# Designing a minibinder against a Symploca cupin protein

The target is a cupin domain-containing protein from unclassified Symploca.

Target sequence: MNPDSRIVESDTLNWETWLPEQQTDRGNVFWKTIISSDRTVSQDLTLGLAVIPPGEALHPHQHDQSEVYYILEGTGVMFLGKNEHAVKTGTAIYMPGNALHSLKNTGSKPLQFLYVFATDSFADITYRFNSQAQSNS

Starting binder sequence: DDDDELSAEEREELKEAAIENFIKQVLGQFEFLAEKRAKVEASGSEKAEKNFAQLAPLMMRAMANRAERLMRLLLRDDGDDDEDDAEELRRFAR

Co-folded model of the target and the binder:
Amino acid sequence: MNPDSRIVESDTLNWETWLPEQQTDRGNVFWKTIISSDRTVSQDLTLGLAVIPPGEALHPHQHDQSEVYYILEGTGVMFLGKNEHAVKTGTAIYMPGNALHSLKNTGSKPLQFLYVFATDSFADITYRFNSQAQSNS
Amino acid sequence: DDDDELSAEEREELKEAAIENFIKQVLGQFEFLAEKRAKVEASGSEKAEKNFAQLAPLMMRAMANRAERLMRLLLRDDGDDDEDDAEELRRFAR
Repeated sequence: MNPDSRIVESDTLNWETWLPEQQTDRGNVFWKTIISSDRTVSQDLTLGLAVIPPGEALHPHQHDQSEVYYILEGTGVMFLGKNEHAVKTGTAIYMPGNALHSLKNTGSKPLQFLYVFATDSFADITYRFNSQAQSNS
Repeated sequence: DDDDELSAEEREELKEAAIENFIKQVLGQFEFLAEKRAKVEASGSEKAEKNFAQLAPLMMRAMANRAERLMRLLLRDDGDDDEDDAEELRRFAR
């Protein structure tokens, strides 16, 4: 526990991923939890860093909390509901609560992005994945 | 069927494009891992080293799974006209 931590060096944090049995439905995505009230002295906001390897995706899903992505490196396609949007370094995406969304890495390099939830902790978030949409390629 | 343009010649071109694109993806991932390894070494941080050692195998496993999917598509019989396979091959070629 680090109750006074307000400045975090993300290079020292562990990578996280879905449980092996969840990866088919959720995609092959790796991330770091940087700011979250269960790990840092913080409230109202979370911050994470995610990586999607080339050709992989974070599959369609939704959650109650609103979210922002900011693309740091790489290229891909963001799906907001049925709409597609190309993304690149510097693209920001706002997802209101319960918006269906997914992100696919269509480039040859890892797609790296920051993600922010408007909540105290990542533990507050229940991800709801749409496995039927994923099997409909 | 709006688009049955996949002649045998077109299918071969698509397979070649998919292989070329996949090789680019492998090289891009290796470049990423090499850059990250260099930063971790420069940092001197034991936690960063542990973190990188965790990440690299996970990314390599994901790439290996993609290689297996691509190999299955490349080895299918030319007479097989499965629409799902053709679309997946196009996605590899992009």

Every structure and outcome here is computed by a model, not measured at the bench.

## Round 1: F32L

The model cannot place the starting binder reliably, so its F32, in helix 1, has no known partners. What does trading the aromatic ring for leucine do?

Prediction: The mutant is predicted to bind worse, and the starting sequence remains the working design. Its placement is also uncertain, so contacts cannot explain the drop.

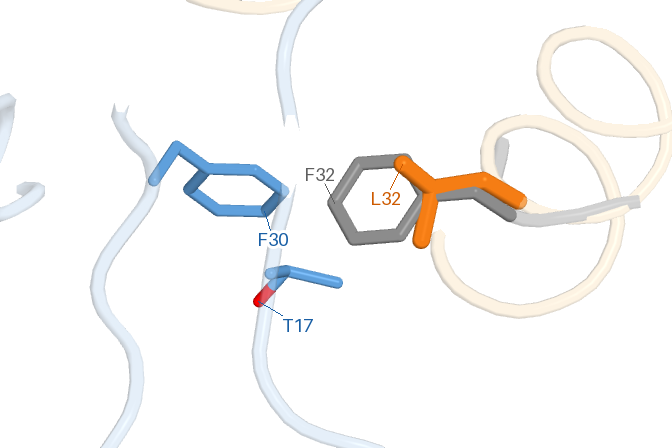
F32L near target T17 and F30, with the old binder laid onto the new pose, the old side chain gray, the new one orange and target residues blue. Here and below, any dashes link polar atoms that lie close in one sampled model; the text goes by what most predictions agree on, which may be fewer bonds.

## Round 2: E31Q

Binder E31, also in helix 1, likewise has no dependable contacts. What if glutamine removes its negative charge while keeping its size?

Prediction: Predicted affinity is about the same, and the mutation is not kept. The binder still has no settled position on the target.

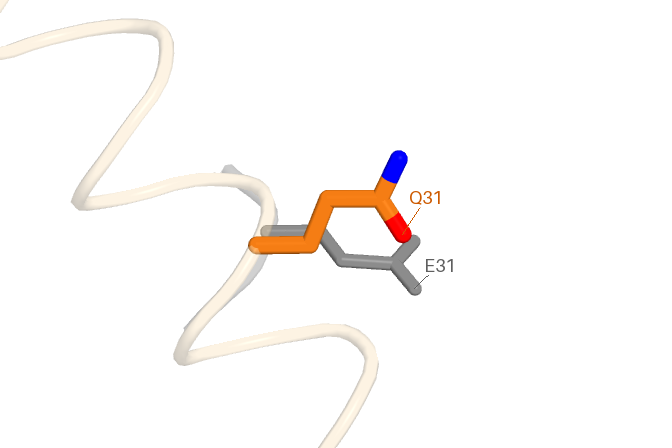
E31Q, with the old binder overlaid on the new pose and no target residue close enough to draw.

## Round 3: M59N

Binder M59 lies in helix 2, its partners unresolved. How does a shorter, polar asparagine fare there?

Prediction: By the model, this variant is less likely to bind, so methionine stays. Losing hydrophobic surface may be the cost, but neither pose is reliable enough to confirm that.

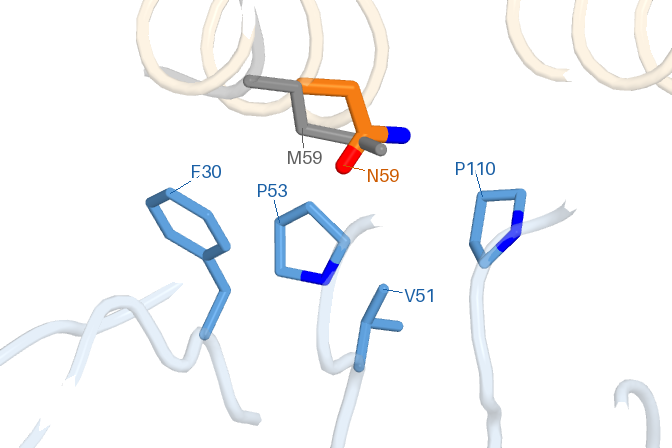
M59N with target F30, V51, P53 and P110.

## Round 4: F32H

Binder F32 still has no established contacts. What happens with histidine, a smaller and more polar ring?

Prediction: Binding is expected to be about as before, and phenylalanine remains. H32 does rest against target P110, but that contact brings no clear advantage.

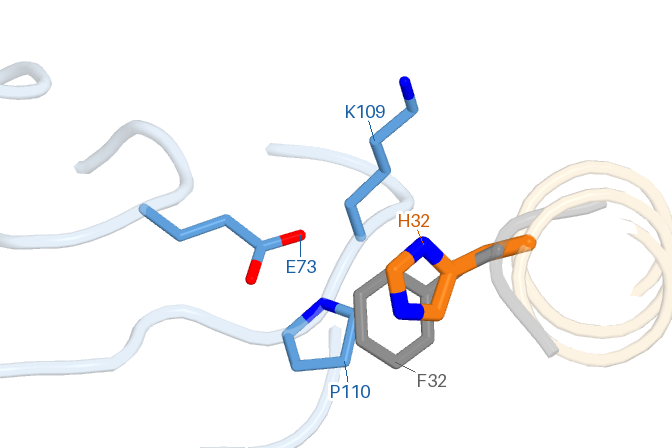
F32H near target E73, K109 and P110, with the old binder superimposed on the new pose.

## Round 5: A62V

No contacts can be assigned to binder A62, in helix 2. What comes of enlarging it to valine?

Prediction: The binder is predicted to bind better, and A62V enters the working design. The complex now has a defined pose, with V62 nestled against target N28, F30, P53 and E56. The added methyl groups probably fill space beside the phenylalanine and proline rings that alanine cannot reach.

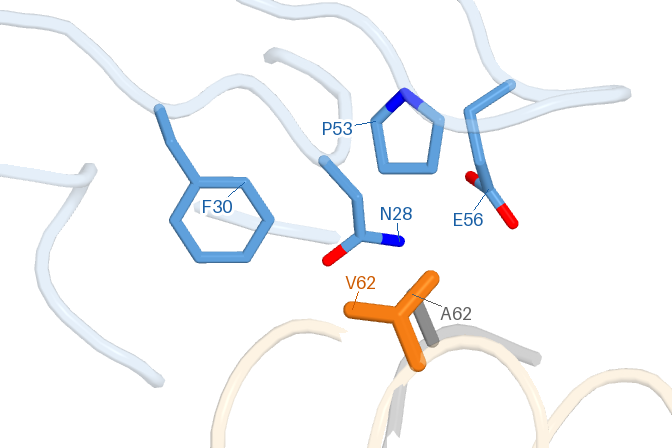
A62V with target N28, F30, P53 and E56.

## Round 6: F32W

In the working design, binder F32 now lies against target V51, P110 and Q112. How does tryptophan compare?

Prediction: Predicted affinity is far higher, and F32W is carried forward. W32 keeps target V51 and P110, leaves Q112 and hydrogen bonds to E73. Binder K36 also gains a salt bridge to target E73, and binder M59 reaches target V51. Tryptophan offers a broad ring and an NH donor together, which may be why it helps where leucine and histidine do not, although those are tested without A62V.

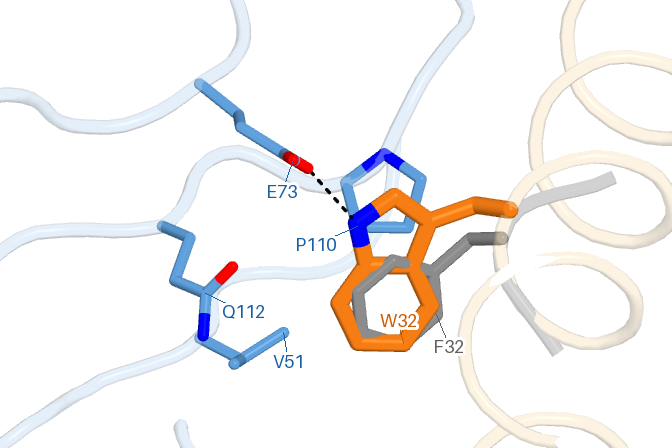
F32W with target V51, E73, P110 and Q112.

## Round 7: K24A

Binder K24, in helix 1, only grazes target S108. Does trimming it to alanine matter?

Prediction: The model finds binding about equally likely, and lysine stays. A24 brushes the same serine, suggesting that the long, charged side chain adds little.

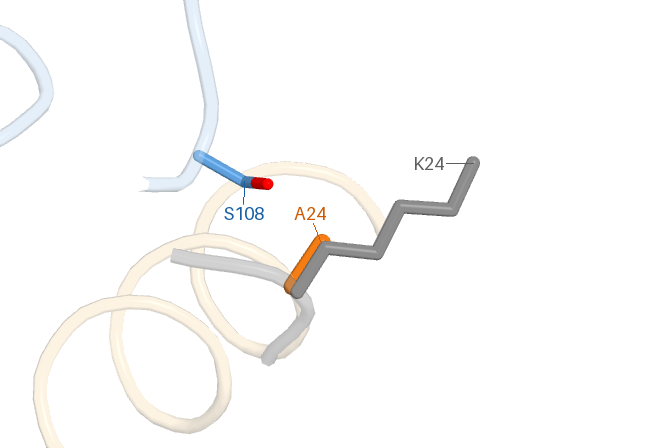
K24A beside target S108.

## Round 8: F52W

Binder F52, in helix 2, makes no consistent contact with the target. What does a larger ring do here?

Prediction: Predicted affinity hardly moves, and the mutation is left out. W52 finds no lasting partner either, so the extra surface apparently goes unused.

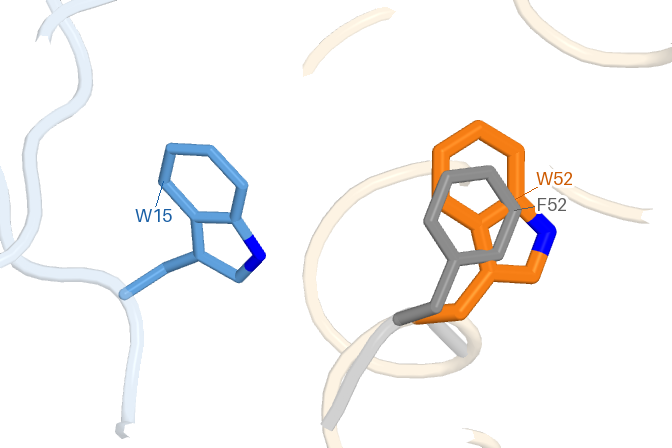
F52W with target W15.

## Round 9: Q29K

Binder Q29, in helix 1, leans on target P54. What if a positively charged lysine replaces the neutral amide?

Prediction: This variant is far less likely to bind, by the model, and glutamine is retained. The binder can no longer be placed with confidence. A charge may be poorly tolerated beside the nonpolar proline, but there are no reliable new contacts to check this against.

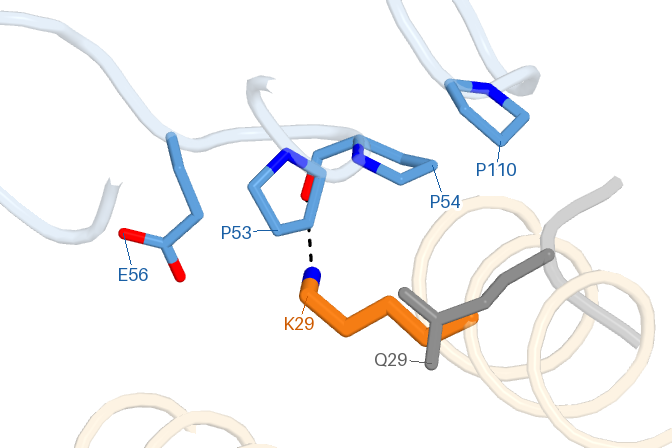
Q29K with target P53, P54, E56 and P110.

## Round 10: Q25N

Binder Q25, a turn earlier in helix 1, also touches target P54. What is the effect of asparagine, the same amide on a shorter stalk?

Prediction: The design is predicted to bind worse, so Q25 remains. N25 still meets target P54, but contacts shift elsewhere. Binder N51 swaps its hydrogen bond from the target's T12 backbone to target K32, binder R66 forms a salt bridge with target E56, and binder R91 moves away from the like-charged target K104. These mixed changes do not clearly explain the loss.

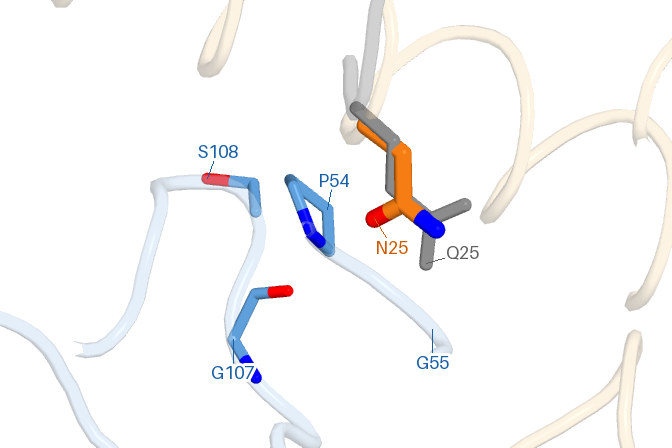
Q25N with target P54, G55, G107 and S108.

## Round 11: M63V

From helix 2, binder M63 packs against target P54. How does a short, branched valine do in its place?

Prediction: Predicted affinity is lower, and the working design keeps methionine. V63 has no steady contact, and binder M59 loses target V51. Binder R66 gains a salt bridge to target E56, while binder R94 approaches the like-charged target K104. Valine is hydrophobic too, but it seems to lack the reach this position needs.

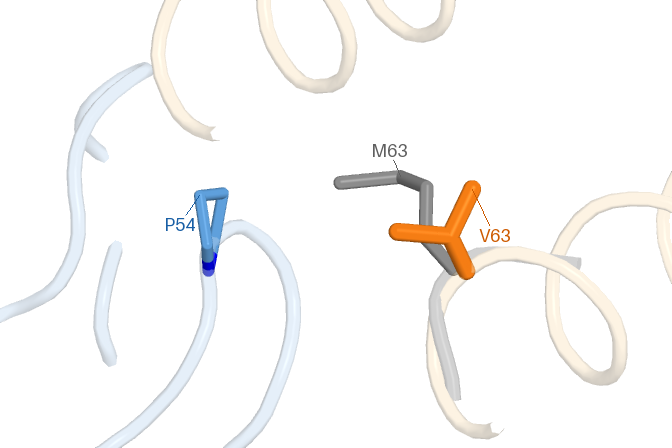
M63V beside target P54.

## Round 12: Q54V

Binder Q54, in helix 2, lightly brushes target N14 and W15. What follows from making it valine?

Prediction: Modelled binding is essentially unchanged, and the mutation is not adopted. V54 holds no regular contact with the target, and the faint ones it gives up appear to be worth little in this design.

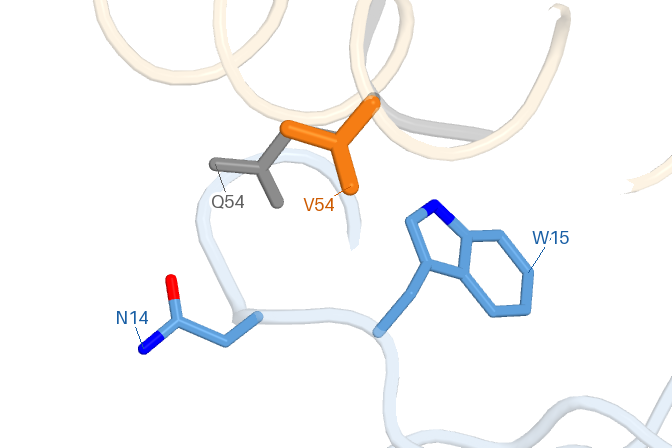
Q54V with target N14 and W15.

## Round 13: N51S

Binder N51, in helix 2, hydrogen bonds to the backbone of target T12. What does the smaller serine do there?

Prediction: By the model, the mutant is more likely to bind, and N51S joins the working design. S51 sits against target T12 and hydrogen bonds to the backbone of target D11 and L13, as well as to target W15 and K32. A compact hydroxyl, able to donate and accept, probably fits this polar niche more closely than an amide.

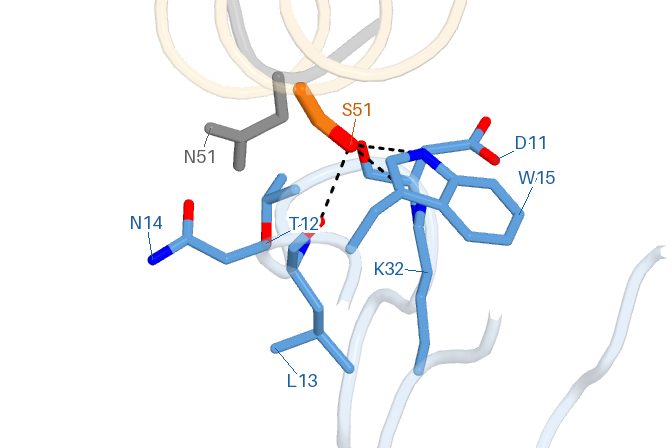
N51S with target D11, T12, L13, N14, W15 and K32.

## Round 14: Q54L

With S51 in place, binder Q54 lies against target W15 and hydrogen bonds to its backbone. What happens if it becomes leucine?

Prediction: The variant is predicted to bind far worse and is set aside. L54 turns up against target P53 and P110, implying a different pose, and binder S51 loses its bonds to target W15 and the D11 backbone. Leucine's side chain cannot hydrogen bond and may favor a more hydrophobic patch. Valine's neutral result comes before N51S, when this glutamine has less to lose.

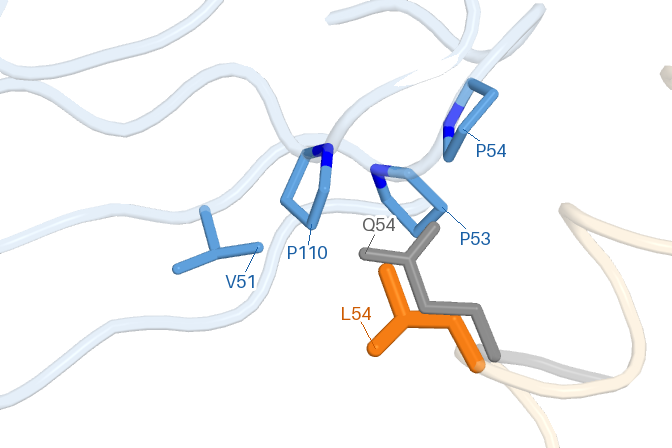
Q54L near target V51, P53, P54 and P110, with the old binder laid onto the new pose.

## Round 15: Q29R

Binder Q29 still rests on target P54. How does arginine, long and positively charged, compare?

Prediction: Predicted affinity falls, so glutamine stays. R29 keeps the proline contact and hydrogen bonds to its backbone. Binder Q54 gains a hydrogen bond to target N14, and binder R66 a salt bridge to target E56. However, target W15 loses its bond to binder S51 and its packing with binder Q54, and binder M59 leaves target V51. As with lysine, a long cation seems to unsettle the wider interface.

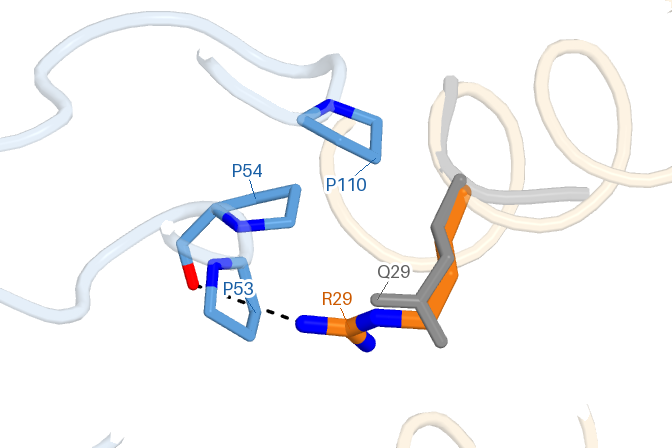
Q29R with target P53, P54 and P110.

## Round 16: E87A

Binder E87, in helix 3, has no regular partner on the target. Does replacing the acid with alanine change anything?

Prediction: The mutant is expected to bind about as well, and it is not carried forward. A87 is also out of contact, which likely explains the indifference.

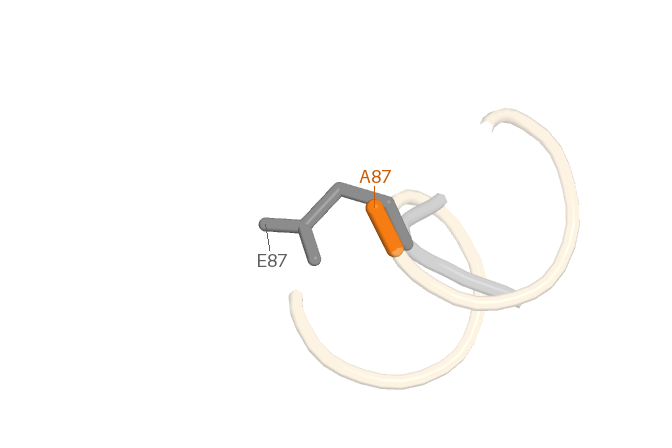
E87A, with no target residue near enough to show.

## Round 17: R11Q

Binder R11, in helix 1, makes no sustained contact with the target. What if it becomes a neutral glutamine?

Prediction: There is little change in predicted affinity, and arginine remains. Q11 stays clear of the interface too, so this charge seems unimportant to the modelled complex.

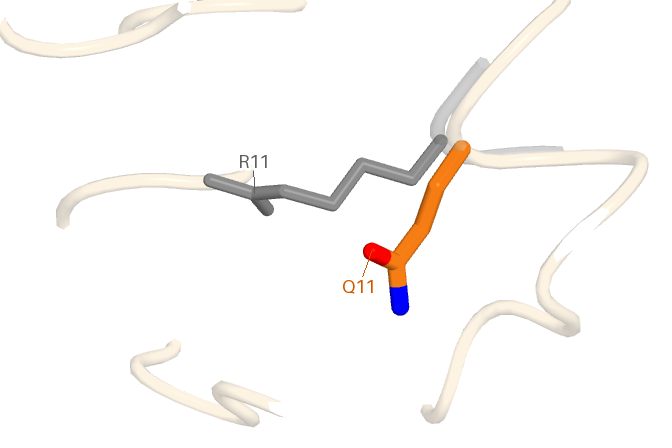
R11Q, with no target residue in drawing range.

## Round 18: R66Y

Binder R66, in helix 2, lies along target G55 and E56 and hydrogen bonds to the G55 backbone. How does tyrosine fare?

Prediction: The model rates binding as less likely, and R66 is kept. Y66 touches only target G55, without the hydrogen bond. Binder M63 loses target P54, although binder Q29 gains target P110. A flexible, positive donor probably suits a backbone carbonyl and a neighboring acid better than a rigid ring does.

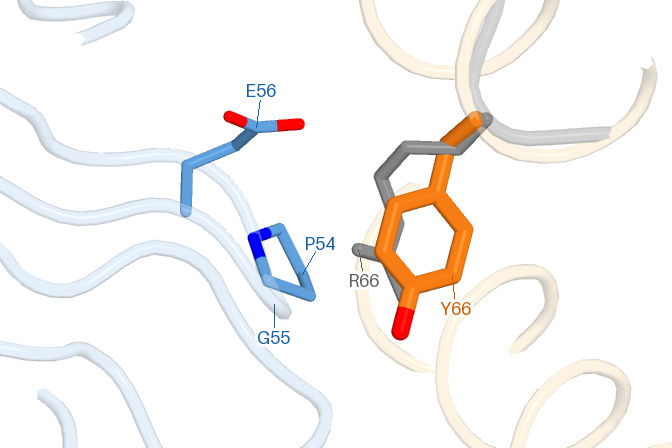
R66Y with target P54, G55 and E56.

## Round 19: Q29T

What if binder Q29, packed against target P54, becomes a short, uncharged threonine?

Prediction: Predicted binding is about level, and the working design is unchanged. T29 only skims target P54, S108 and P110. Binder K36 gains a hydrogen bond to target Q112, binder R66 gains one to the target's P54 backbone, and binder L58 meets target T17. Meanwhile, binder M59 and M63 lose target V51 and P54, respectively. These changes may cancel, and the contrast with lysine and arginine suggests that position 29 does best uncharged.

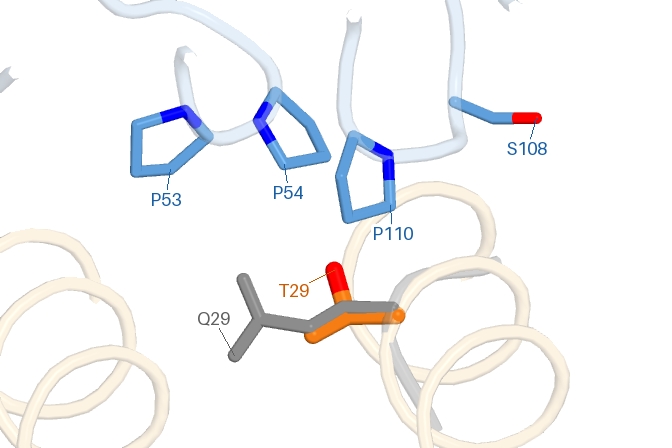
Q29T with target P53, P54, S108 and P110.

## Which design comes out best?

The best design carries A62V, F32W and N51S. It is predicted to bind far better than the start, with a confidently modelled interface.

Final binder sequence: DDDDELSAEEREELKEAAIENFIKQVLGQFEWLAEKRAKVEASGSEKAEKSFAQLAPLMMRVMANRAERLMRLLLRDDGDDDEDDAEELRRFAR

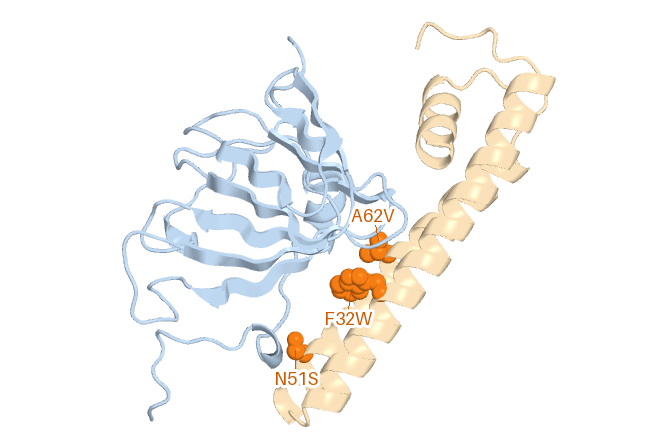
The whole final complex, with the target pale blue, the binder pale orange and the side chains that differ from the start as orange spheres.

## What does this target want from a binder?

The predictions favor hydrophobic cover over target F30, V51, P53 and P110. Binder L55, L58, M59 and V62 supply it from helix 2, with valine preferred to alanine at 62. From helix 1, tryptophan at 32 adds both packing and a hydrogen bond to target E73. Around target P54, the model favors the reach of binder Q25 and M63 and an uncharged residue at 29.

At the polar edges, the predictions favor hydrogen bonds to the target's backbone: a small serine at binder position 51 for target D11 and L13, glutamine at 54 for target W15, and arginine at 66 for target G55. The mutations tried at binder positions 11, 24, 31, 52 and 87 make little predicted difference.

By the model, the binder changes to avoid are lysine or arginine at 29, shorter side chains at 25, 59 or 63, leucine at 32 or 54, and tyrosine at 66.